# Redesigning an antibody against a pterin-4-alpha-carbinolamine dehydratase

The target, a putative pterin-4-alpha-carbinolamine dehydratase from Chlorobiales: MKTPLLSDSEIQQQLASLNGWTINGTVLEKKFSFVYKQGEPSPFMRGLFLVERIASLAEAADHHPDITLTYPAVTVQLTTHDSGGLTEKDFALAKRIDLIG

The starting antibody Fv: VH: DVQLQESGPSLVKPSQTLSLTCSVTGDSKVGQFVSWIRKFPGNRLEYMGYVTYGGSTFYNPSLKSRISITRDTSKNQYYLDLNSVTTEDTATYYCANNGLGYWGQGTLVTVSA VL: DIVLTQSPATLSVTPGNSVSLSCRASQSISKHLHWYQQKSHESPRLLIKFINELNSGIPSRFSGSGSGTDFTLSINSVETEDFGMYFCQQDKKRPSTFGGGTKLEIK

This is the structural model for those sequences.
């Protein structure tokens, strides 16, 4: 049985517990931006480290986002393809990603 | 604290476009999902639609050809446009993040010749 | 659209007594039923979400119950500040819809 889609009220509640995520169509997304700092790895490398941590969480959850790495940013996009929209799986993983800190 | 506040004209003539602004102050979580809801004379509530911070929209099919909901994230403002109004569009208009229980004070818009 | 039918349309009660307000959906809406209070000249106030989850800051004399198509808002020991309109709302299926309301007034 497919994971149920969230209602608009459930989405409103779940967004309130997240930091910086927004809805774009049927996708829950967040952009992480990195600014050059002397003495630290480059924005690209800090993004790659974030991608690796997100990938580990995604594998453990058996739920995988689309992740885009660019020099200054990582964009994470979550949806539940089998359900055709947003489910608890998307928000659960987003919460875990927000705890990476 | 979080506040939503509607602003715009209180009187609009039939066939014109009703345009309202919702200004959101305080906690940015409310601005992530902003709905427009109206209350007709006689206490009937109608969900009109929403816009998210990312720009996704939903419009009630009963209004689909007439409604547009947009936002300007730099001003933290959310806009309702309702085209081709009639006297049946007379109502108190609210902007809200209604799932979290945040509502503006509402603004009465009268459509009259 | 899913129709929500609230009954009674008007309910007169003496403060201190308990009341129940009914909301019936035209089809199953699972747990996606929410309750609002609206007093004269005020905006709607979210009381209860998802049938029985009390919203932050709402007194415990308010409670919700029901399932599927039949839902009840209960107010234990009504206070004078509770008089006003009560609306149910569903968002199981788009568009979200509201009931016609129950007016709670002093007997």
């Amino acid at each position: 049985m497919k994971t149920p889609l969230l209602s608009d009220s459930e989405i409103q509640q779940q967004l309130a517990s997240l930091n910086g995520w927004t809805i774009n169509g049927t996708v829950l997304e967040k952009k992480f931006s990195f600014v050059y700092k002397q003495g630290e790895p480059s924005p690209f490398m800090r993004g790659l480290f974030l991608v690796e941590r997100i990938a580990s969480l995604a594998e453990a959850a058996d739920h995988h986002p689309d992740i885009t790495l660019t020099y200054p940013a990582v964009t994470v996009q979550l949806t539940t393809h089998d359900s055709g929209g947003l489910t608890e799986k998307d928000f659960a993983l987003a919460k875990r990603i927000d705890l990476i800190g | 604290d979080v506040q939503l506040q509607e602003s715009g004209p209180s009187l609009v003539k039939p066939s014109q476009t009703l345009s309202l602004t919702c200004s959101v102050t305080g906690d940015s979580k409310v601005g992530q999902f902003v709905s427009w809801i109206r209350k007709f004379p006689g206490n009937r509530l109608e969900y009109m639609g929403y816009v998210t911070y990312g720009g996704s929209t939903f419009y009630n099919p009963s209004l689909k050809s007439r409604i547009s909901i947009t936002r300007d994230t730099s001003k933290n403002q959310y806009y309702l446009d309702l085209n081709s109004v009639t006297t049946e569009d007379t109502a108190t208009y609210y902007c809200a993040n209604n799932g979290l229980g945040y509502w503006g004070q509402g603004t009465l818009v009268t459509v009259s010749a | 659209d899913i129709v929500l039918t609230q009954s009674p349309a008007t309910l007169s009660v003496t403060p201190g007594n308990s009341v129940s307000l009914s909301c019936r959906a035209s089809q199953s809406i699972s747990k996606h039923l929410h309750w609002y209070q609206q007093k004269s000249h005020e905006s709607p106030r979210l009381l209860i979400k998802f049938i029985n989850e009390l919203n932050s800051g709402i007194p415990s004399r308010f409670s919700g119950s029901g399932s599927g198509t039949d839902f009840t808002l209960s107010i234990n020991s009504v206070e004078t500040e509770d008089f006003g309109m009560y609306f149910c709302q569903q968002d199981k299926k788009r568009p979200s819809t509201f009931g016609g309301g129950t007016k709670l007034e002093i007997k």

The site comprises a target helix running from D8 to A16, a loop through G20, and a strand from T22 to N24. The light chain meets the start of the helix, while the heavy chain spans helix and strand. Numbering is sequential along each chain and follows no antibody scheme. Every structure here, and every gain, loss or tie, is computed rather than measured.

## The heavy-chain loops and the target helix

The first variant combines heavy-chain G31->R and V34->W in CDR-H1, where neither original residue has a steady target contact. Interaction is predicted to be favoured, and this becomes the running best. Heavy-chain R31 packs on target G20 and T22, and its neighbour Q32 gains a hydrogen bond to the target Q12 backbone, although heavy-chain K29 and N98 lose contacts. Arginine's reach may help, but heavy-chain W34, still off the target, could also shape the loop.

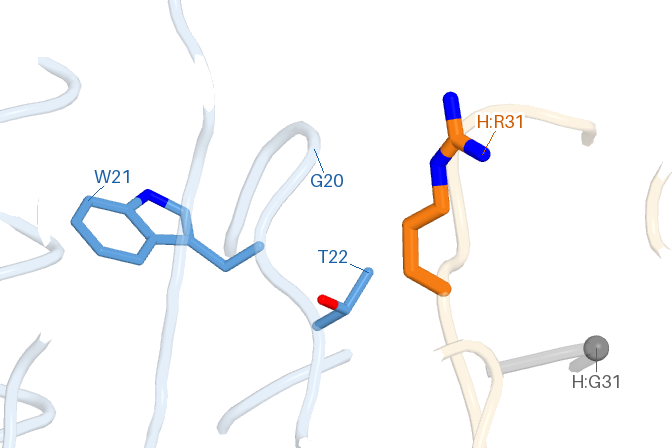
Heavy-chain G31->R near target G20, W21 and T22, with the old residue overlaid in gray, the new one in orange and the target in blue. Here and below, any dashes link polar atoms that lie close in one sampled model; a bond that most other predictions lack is treated as absent in the text.

Heavy-chain L100->N alters a CDR-H3 leucine that packs on target Q12, Q13 and A16. Predicted binding falls far behind the running best, and no reliable pose emerges. Asparagine is similar in size but polar, so this patch of helix probably needs a nonpolar partner.

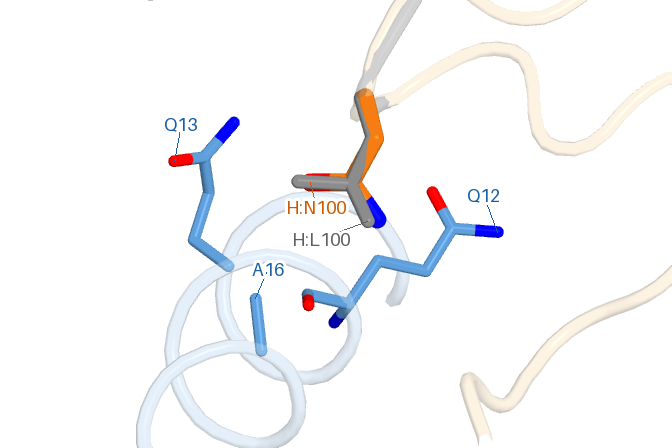
Heavy-chain L100->N overlaid on the earlier pose, beside target Q12, Q13 and A16.

Next come heavy-chain Y50->E and T52->D in CDR-H2. The tyrosine grazes target D8, while the threonine packs on target I23 and hydrogen-bonds to its backbone. The modelled interaction is severely undermined, leaving the pose uncertain. Either acid could be responsible: glutamate may repel target D8, and aspartate lacks threonine's hydroxyl donor and methyl group.

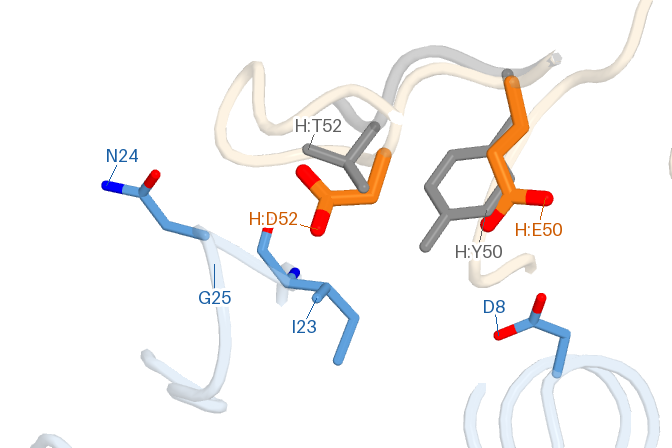
Heavy-chain Y50->E and T52->D overlaid on the earlier pose, near target D8, I23, N24 and G25.

Heavy-chain L100->D replaces the same helix-packing leucine, together with light-chain F50->Y in CDR-L2, whose ring lies on target S9, E10 and Q13. The pair sharply lowers predicted affinity and gives no dependable pose. Losing the leucine could suffice, as the asparagine variant suggests, so the tyrosine cannot be judged.

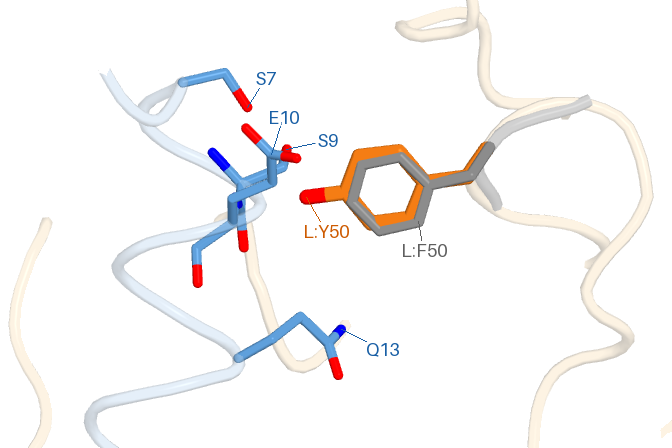
Light-chain F50->Y overlaid on the earlier pose, beside target S7, S9, E10 and Q13.

Heavy-chain N98->L changes a CDR-H3 residue that now only brushes target Q12. Interaction is predicted to be favoured, and the change is carried forward. Leucine touches that glutamine just as lightly, but heavy-chain F33 gains a backbone hydrogen bond to it, while light-chain K49 and F50 lose some packing. The benefit may be indirect, through the seating of the loops.

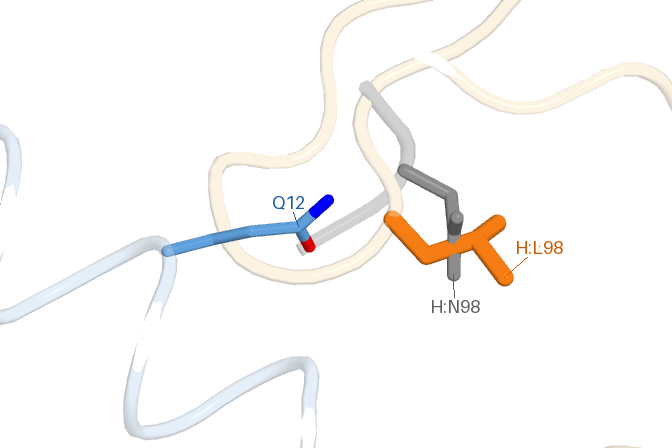
Heavy-chain N98->L beside target Q12.

## The strand edge and its surroundings

In CDR-H2, heavy-chain S56->T alters a serine that packs on target N24 and hydrogen-bonds to the target G25 backbone. Predicted binding resembles that of the running best, which keeps serine. Threonine retains the bond and packs on target G25 instead, so the hydroxyl seems to serve equally well.

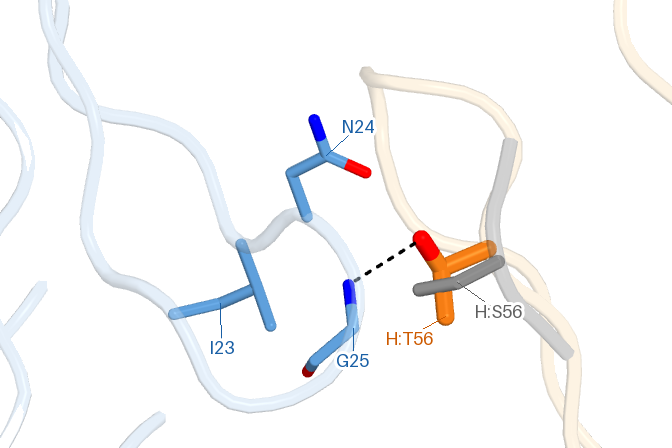
Heavy-chain S56->T beside target I23, N24 and G25.

Heavy-chain R31->L removes the arginine lying across target G20 and T22. The computed interaction is greatly undermined. Leucine only skims target Q12, heavy-chain V30 leaves target A16, and heavy-chain Q32 exchanges its contacts for others. CDR-H1 appears to settle differently, and its new hydrogen bonds do not compensate.

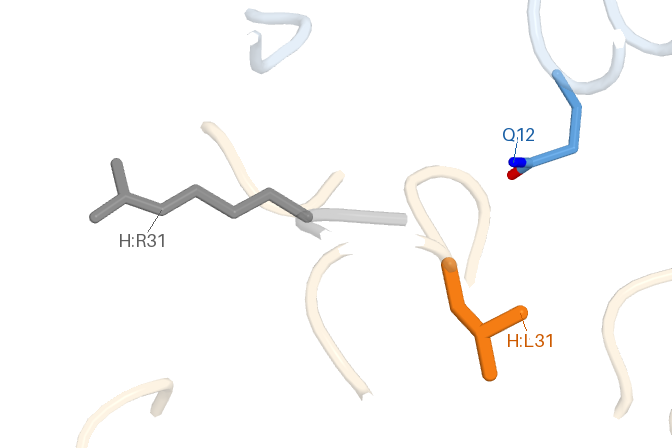
Heavy-chain R31->L near target Q12, with the old binder overlaid on the new pose.

The next variant pairs heavy-chain V30->P, at a valine packing on target A16, with light-chain K49->E, at a framework lysine grazing target Q13. Predicted affinity drops steeply, and the pose is unresolved. Proline may distort CDR-H1, or glutamate may be unwelcome near the helix and its acidic residues.

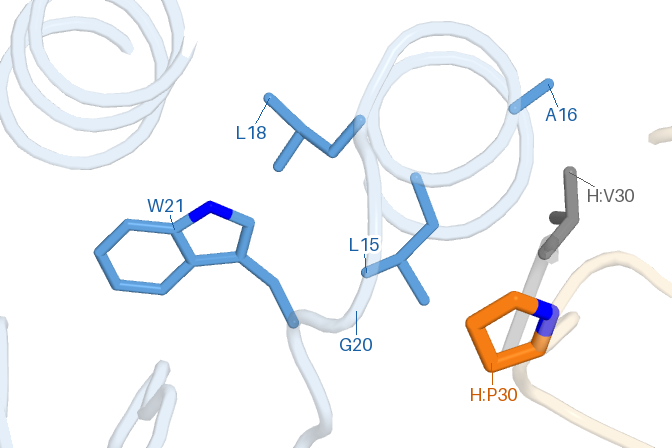
Heavy-chain V30->P overlaid on the earlier pose, near target L15, A16, L18, G20 and W21.

Heavy-chain S56->L returns to the serine that contacts target N24 and G25. Interaction is predicted to be strongly disfavoured. Leucine packs on target G25 but cannot hydrogen-bond to it through its side chain. Since threonine is tolerated, the missing hydroxyl or the extra bulk is the likely cause.

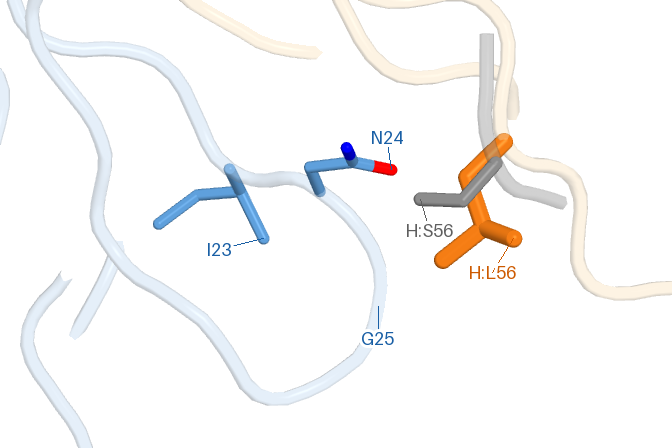
Heavy-chain S56->L beside target I23, N24 and G25.

Heavy-chain Y50->F and G54->S change two lightly engaged residues, the first near target D8 and the second near target I23 and N24. Predicted binding surpasses that of the running best, and both changes are kept. Phenylalanine still only grazes the aspartate, while serine adds a hydrogen bond to the target I23 backbone. That bond is a plausible explanation, though neither change is tested alone.

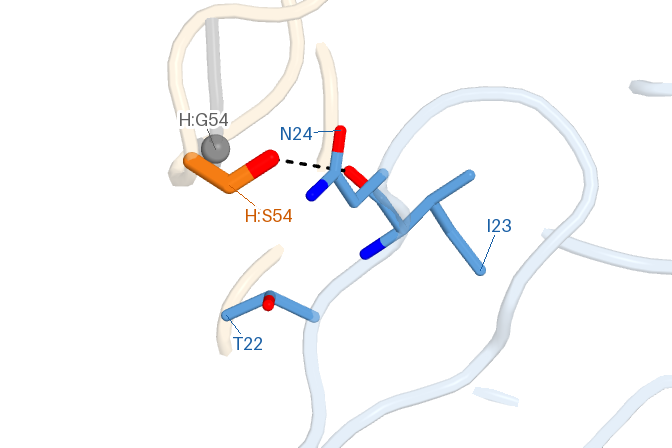
Heavy-chain G54->S beside target T22, I23 and N24.

## Across the helix and strand

Heavy-chain F33->W accompanies heavy-chain S54->N. The phenylalanine packs on target D8, I11, Q12, L15 and I23, with a backbone hydrogen bond to Q12, and the serine bonds to the target I23 backbone. The modelled interaction is undermined. Tryptophan loses target L15 and the bond to Q12, while asparagine trades the backbone bond for bonds to target T22 and E29. Light-chain D91 also releases target S7. The new contacts apparently fit less well than those they replace.

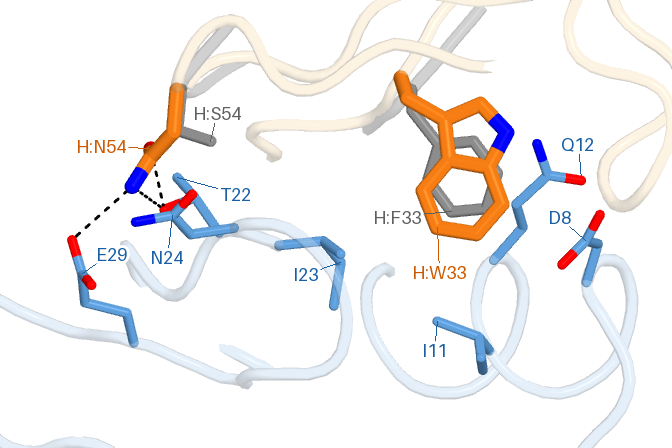
Heavy-chain F33->W and S54->N among target D8, I11, Q12, T22, I23, N24 and E29.

Heavy-chain R31->F puts a ring in place of the arginine on target G20 and T22. This greatly lowers predicted affinity. Phenylalanine only brushes target Q12, and heavy-chain K29 loses a backbone hydrogen bond to target G20. As with leucine, the loop's contacts shift, suggesting that hydrophobic bulk cannot substitute for arginine.

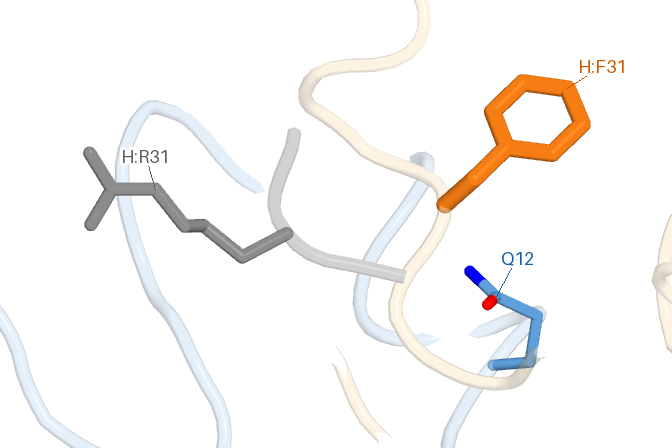
Heavy-chain R31->F near target Q12, with the old binder overlaid on the new pose.

Heavy-chain F33->Q and S56->N alter the ring bridging helix and strand and the serine bonded to target G25. Interaction is predicted to be heavily disfavoured. Asparagine preserves the serine's contacts, whereas glutamine makes only glancing contact with target D8, I11, Q12 and I23. Lost aromatic packing is the likelier cause, though it is not isolated.

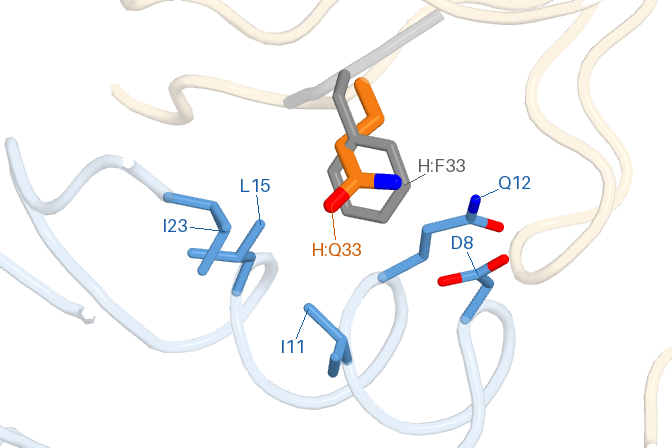
Heavy-chain F33->Q near target D8, I11, Q12, L15 and I23.

Heavy-chain V30->R lengthens the side chain resting on target A16. Predicted binding is about level with the running best, so valine stays. Arginine packs on the same alanine, presumably with its charged tip free in solvent.

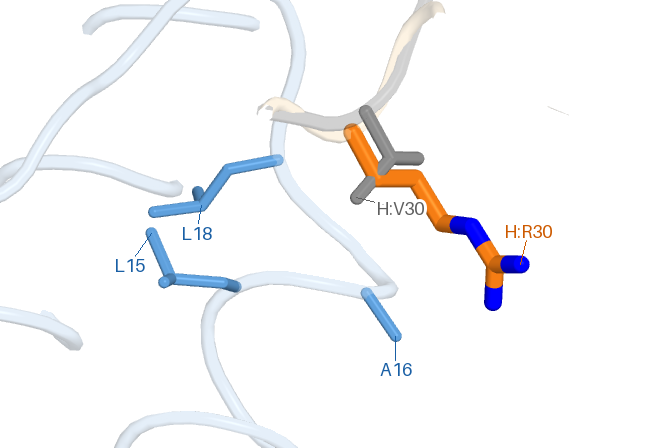
Heavy-chain V30->R beside target L15, A16 and L18.

Heavy-chain S54->K replaces the serine bonded to target I23, while light-chain K49->R alters the lysine grazing target Q13. The computed interaction is badly undermined. The new lysine forms a salt bridge with target E29, and the arginine packs on target Q13. However, the serine's bond disappears and CDR-H1 loses contacts with target A16 and G20, which may outweigh the new charge pair.

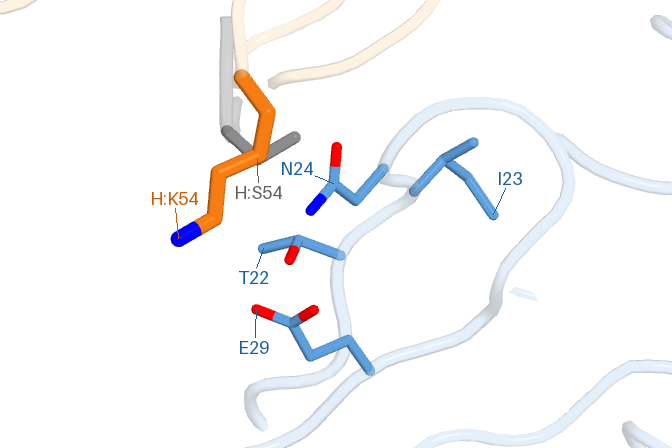
Heavy-chain S54->K near target T22, I23, N24 and E29.

Heavy-chain R31->I again replaces the arginine on target G20 and T22, now alongside heavy-chain F58->Y, which has no steady target contact to lose. Predicted affinity falls sharply. Neither new residue engages the target, and heavy-chain K29 again loses its bond to target G20. The leucine and phenylalanine variants point to arginine's loss as the probable cause.

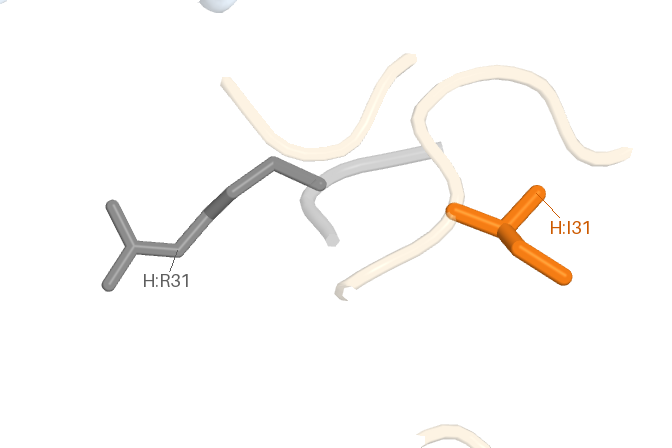
Heavy-chain R31->I, with the old binder overlaid on the new pose and no target residue close enough to draw.

Heavy-chain S54->R and L100->K replace the serine bonded to target I23 and the leucine on target Q13 and A16. Interaction is predicted to be strongly disfavoured, with no trustworthy pose. Both positions fare poorly in other variants with charged replacements, so either change could be responsible.

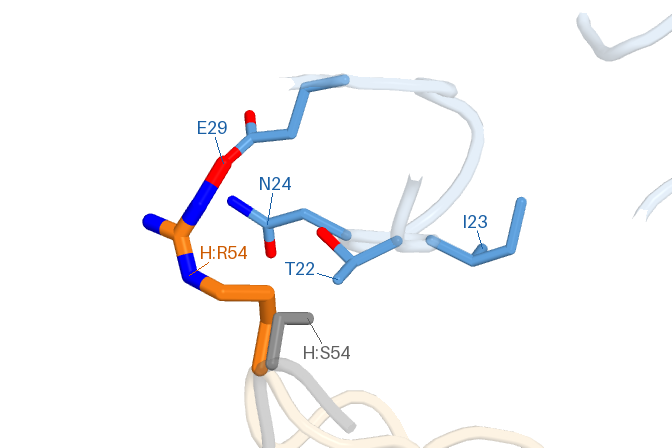
Heavy-chain S54->R overlaid on the earlier pose, near target T22, I23, N24 and E29.

## The assembled interface

The best design carries heavy-chain G31->R, V34->W, Y50->F, G54->S and N98->L, with the light chain unchanged. Its interface is modelled with confidence, and it is predicted to bind far better than the starting antibody.

Its sequence: VH: DVQLQESGPSLVKPSQTLSLTCSVTGDSKVRQFWSWIRKFPGNRLEYMGFVTYSGSTFYNPSLKSRISITRDTSKNQYYLDLNSVTTEDTATYYCANLGLGYWGQGTLVTVSA VL: DIVLTQSPATLSVTPGNSVSLSCRASQSISKHLHWYQQKSHESPRLLIKFINELNSGIPSRFSGSGSGTDFTLSINSVETEDFGMYFCQQDKKRPSTFGGGTKLEIK

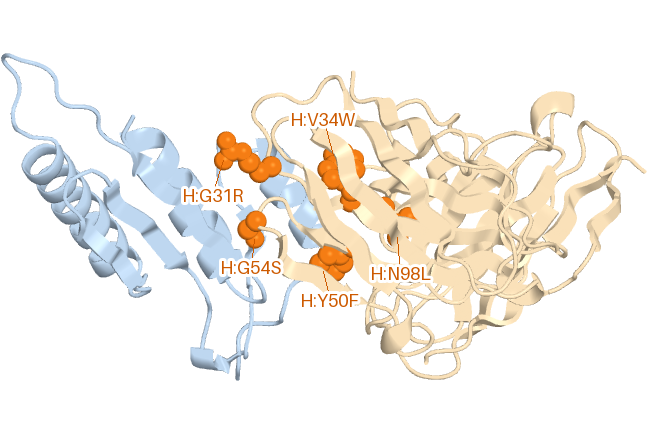
The final complex, with the target pale blue, the binder pale orange and the changed side chains as orange spheres.

## What the target wants

Along the helix, the predictions favour nonpolar packing from heavy-chain F33, which reaches across to target I23, and heavy-chain L100, over target Q13 and A16. Light-chain K31 and R94 pair with target E10 and D8, and light-chain D91 hydrogen-bonds to target S7 and S9, although these three are never varied.

Along the strand, the predictions favour small hydroxyl side chains that bond to the target backbone: heavy-chain T52, S54, and serine or threonine at 56. Heavy-chain position 31 does best with arginine across target G20 and T22, position 98 prefers leucine to asparagine, and position 30 accepts valine or arginine.

The heavy-chain choices to avoid are polar or charged residues at 100, hydrophobic replacements at 31, and leucine at 56. On the weaker evidence of paired changes, the predictions also discourage replacing heavy-chain F33, adding acids at heavy-chain 50 and 52, and giving up the backbone bond of heavy-chain S54 to reach target E29.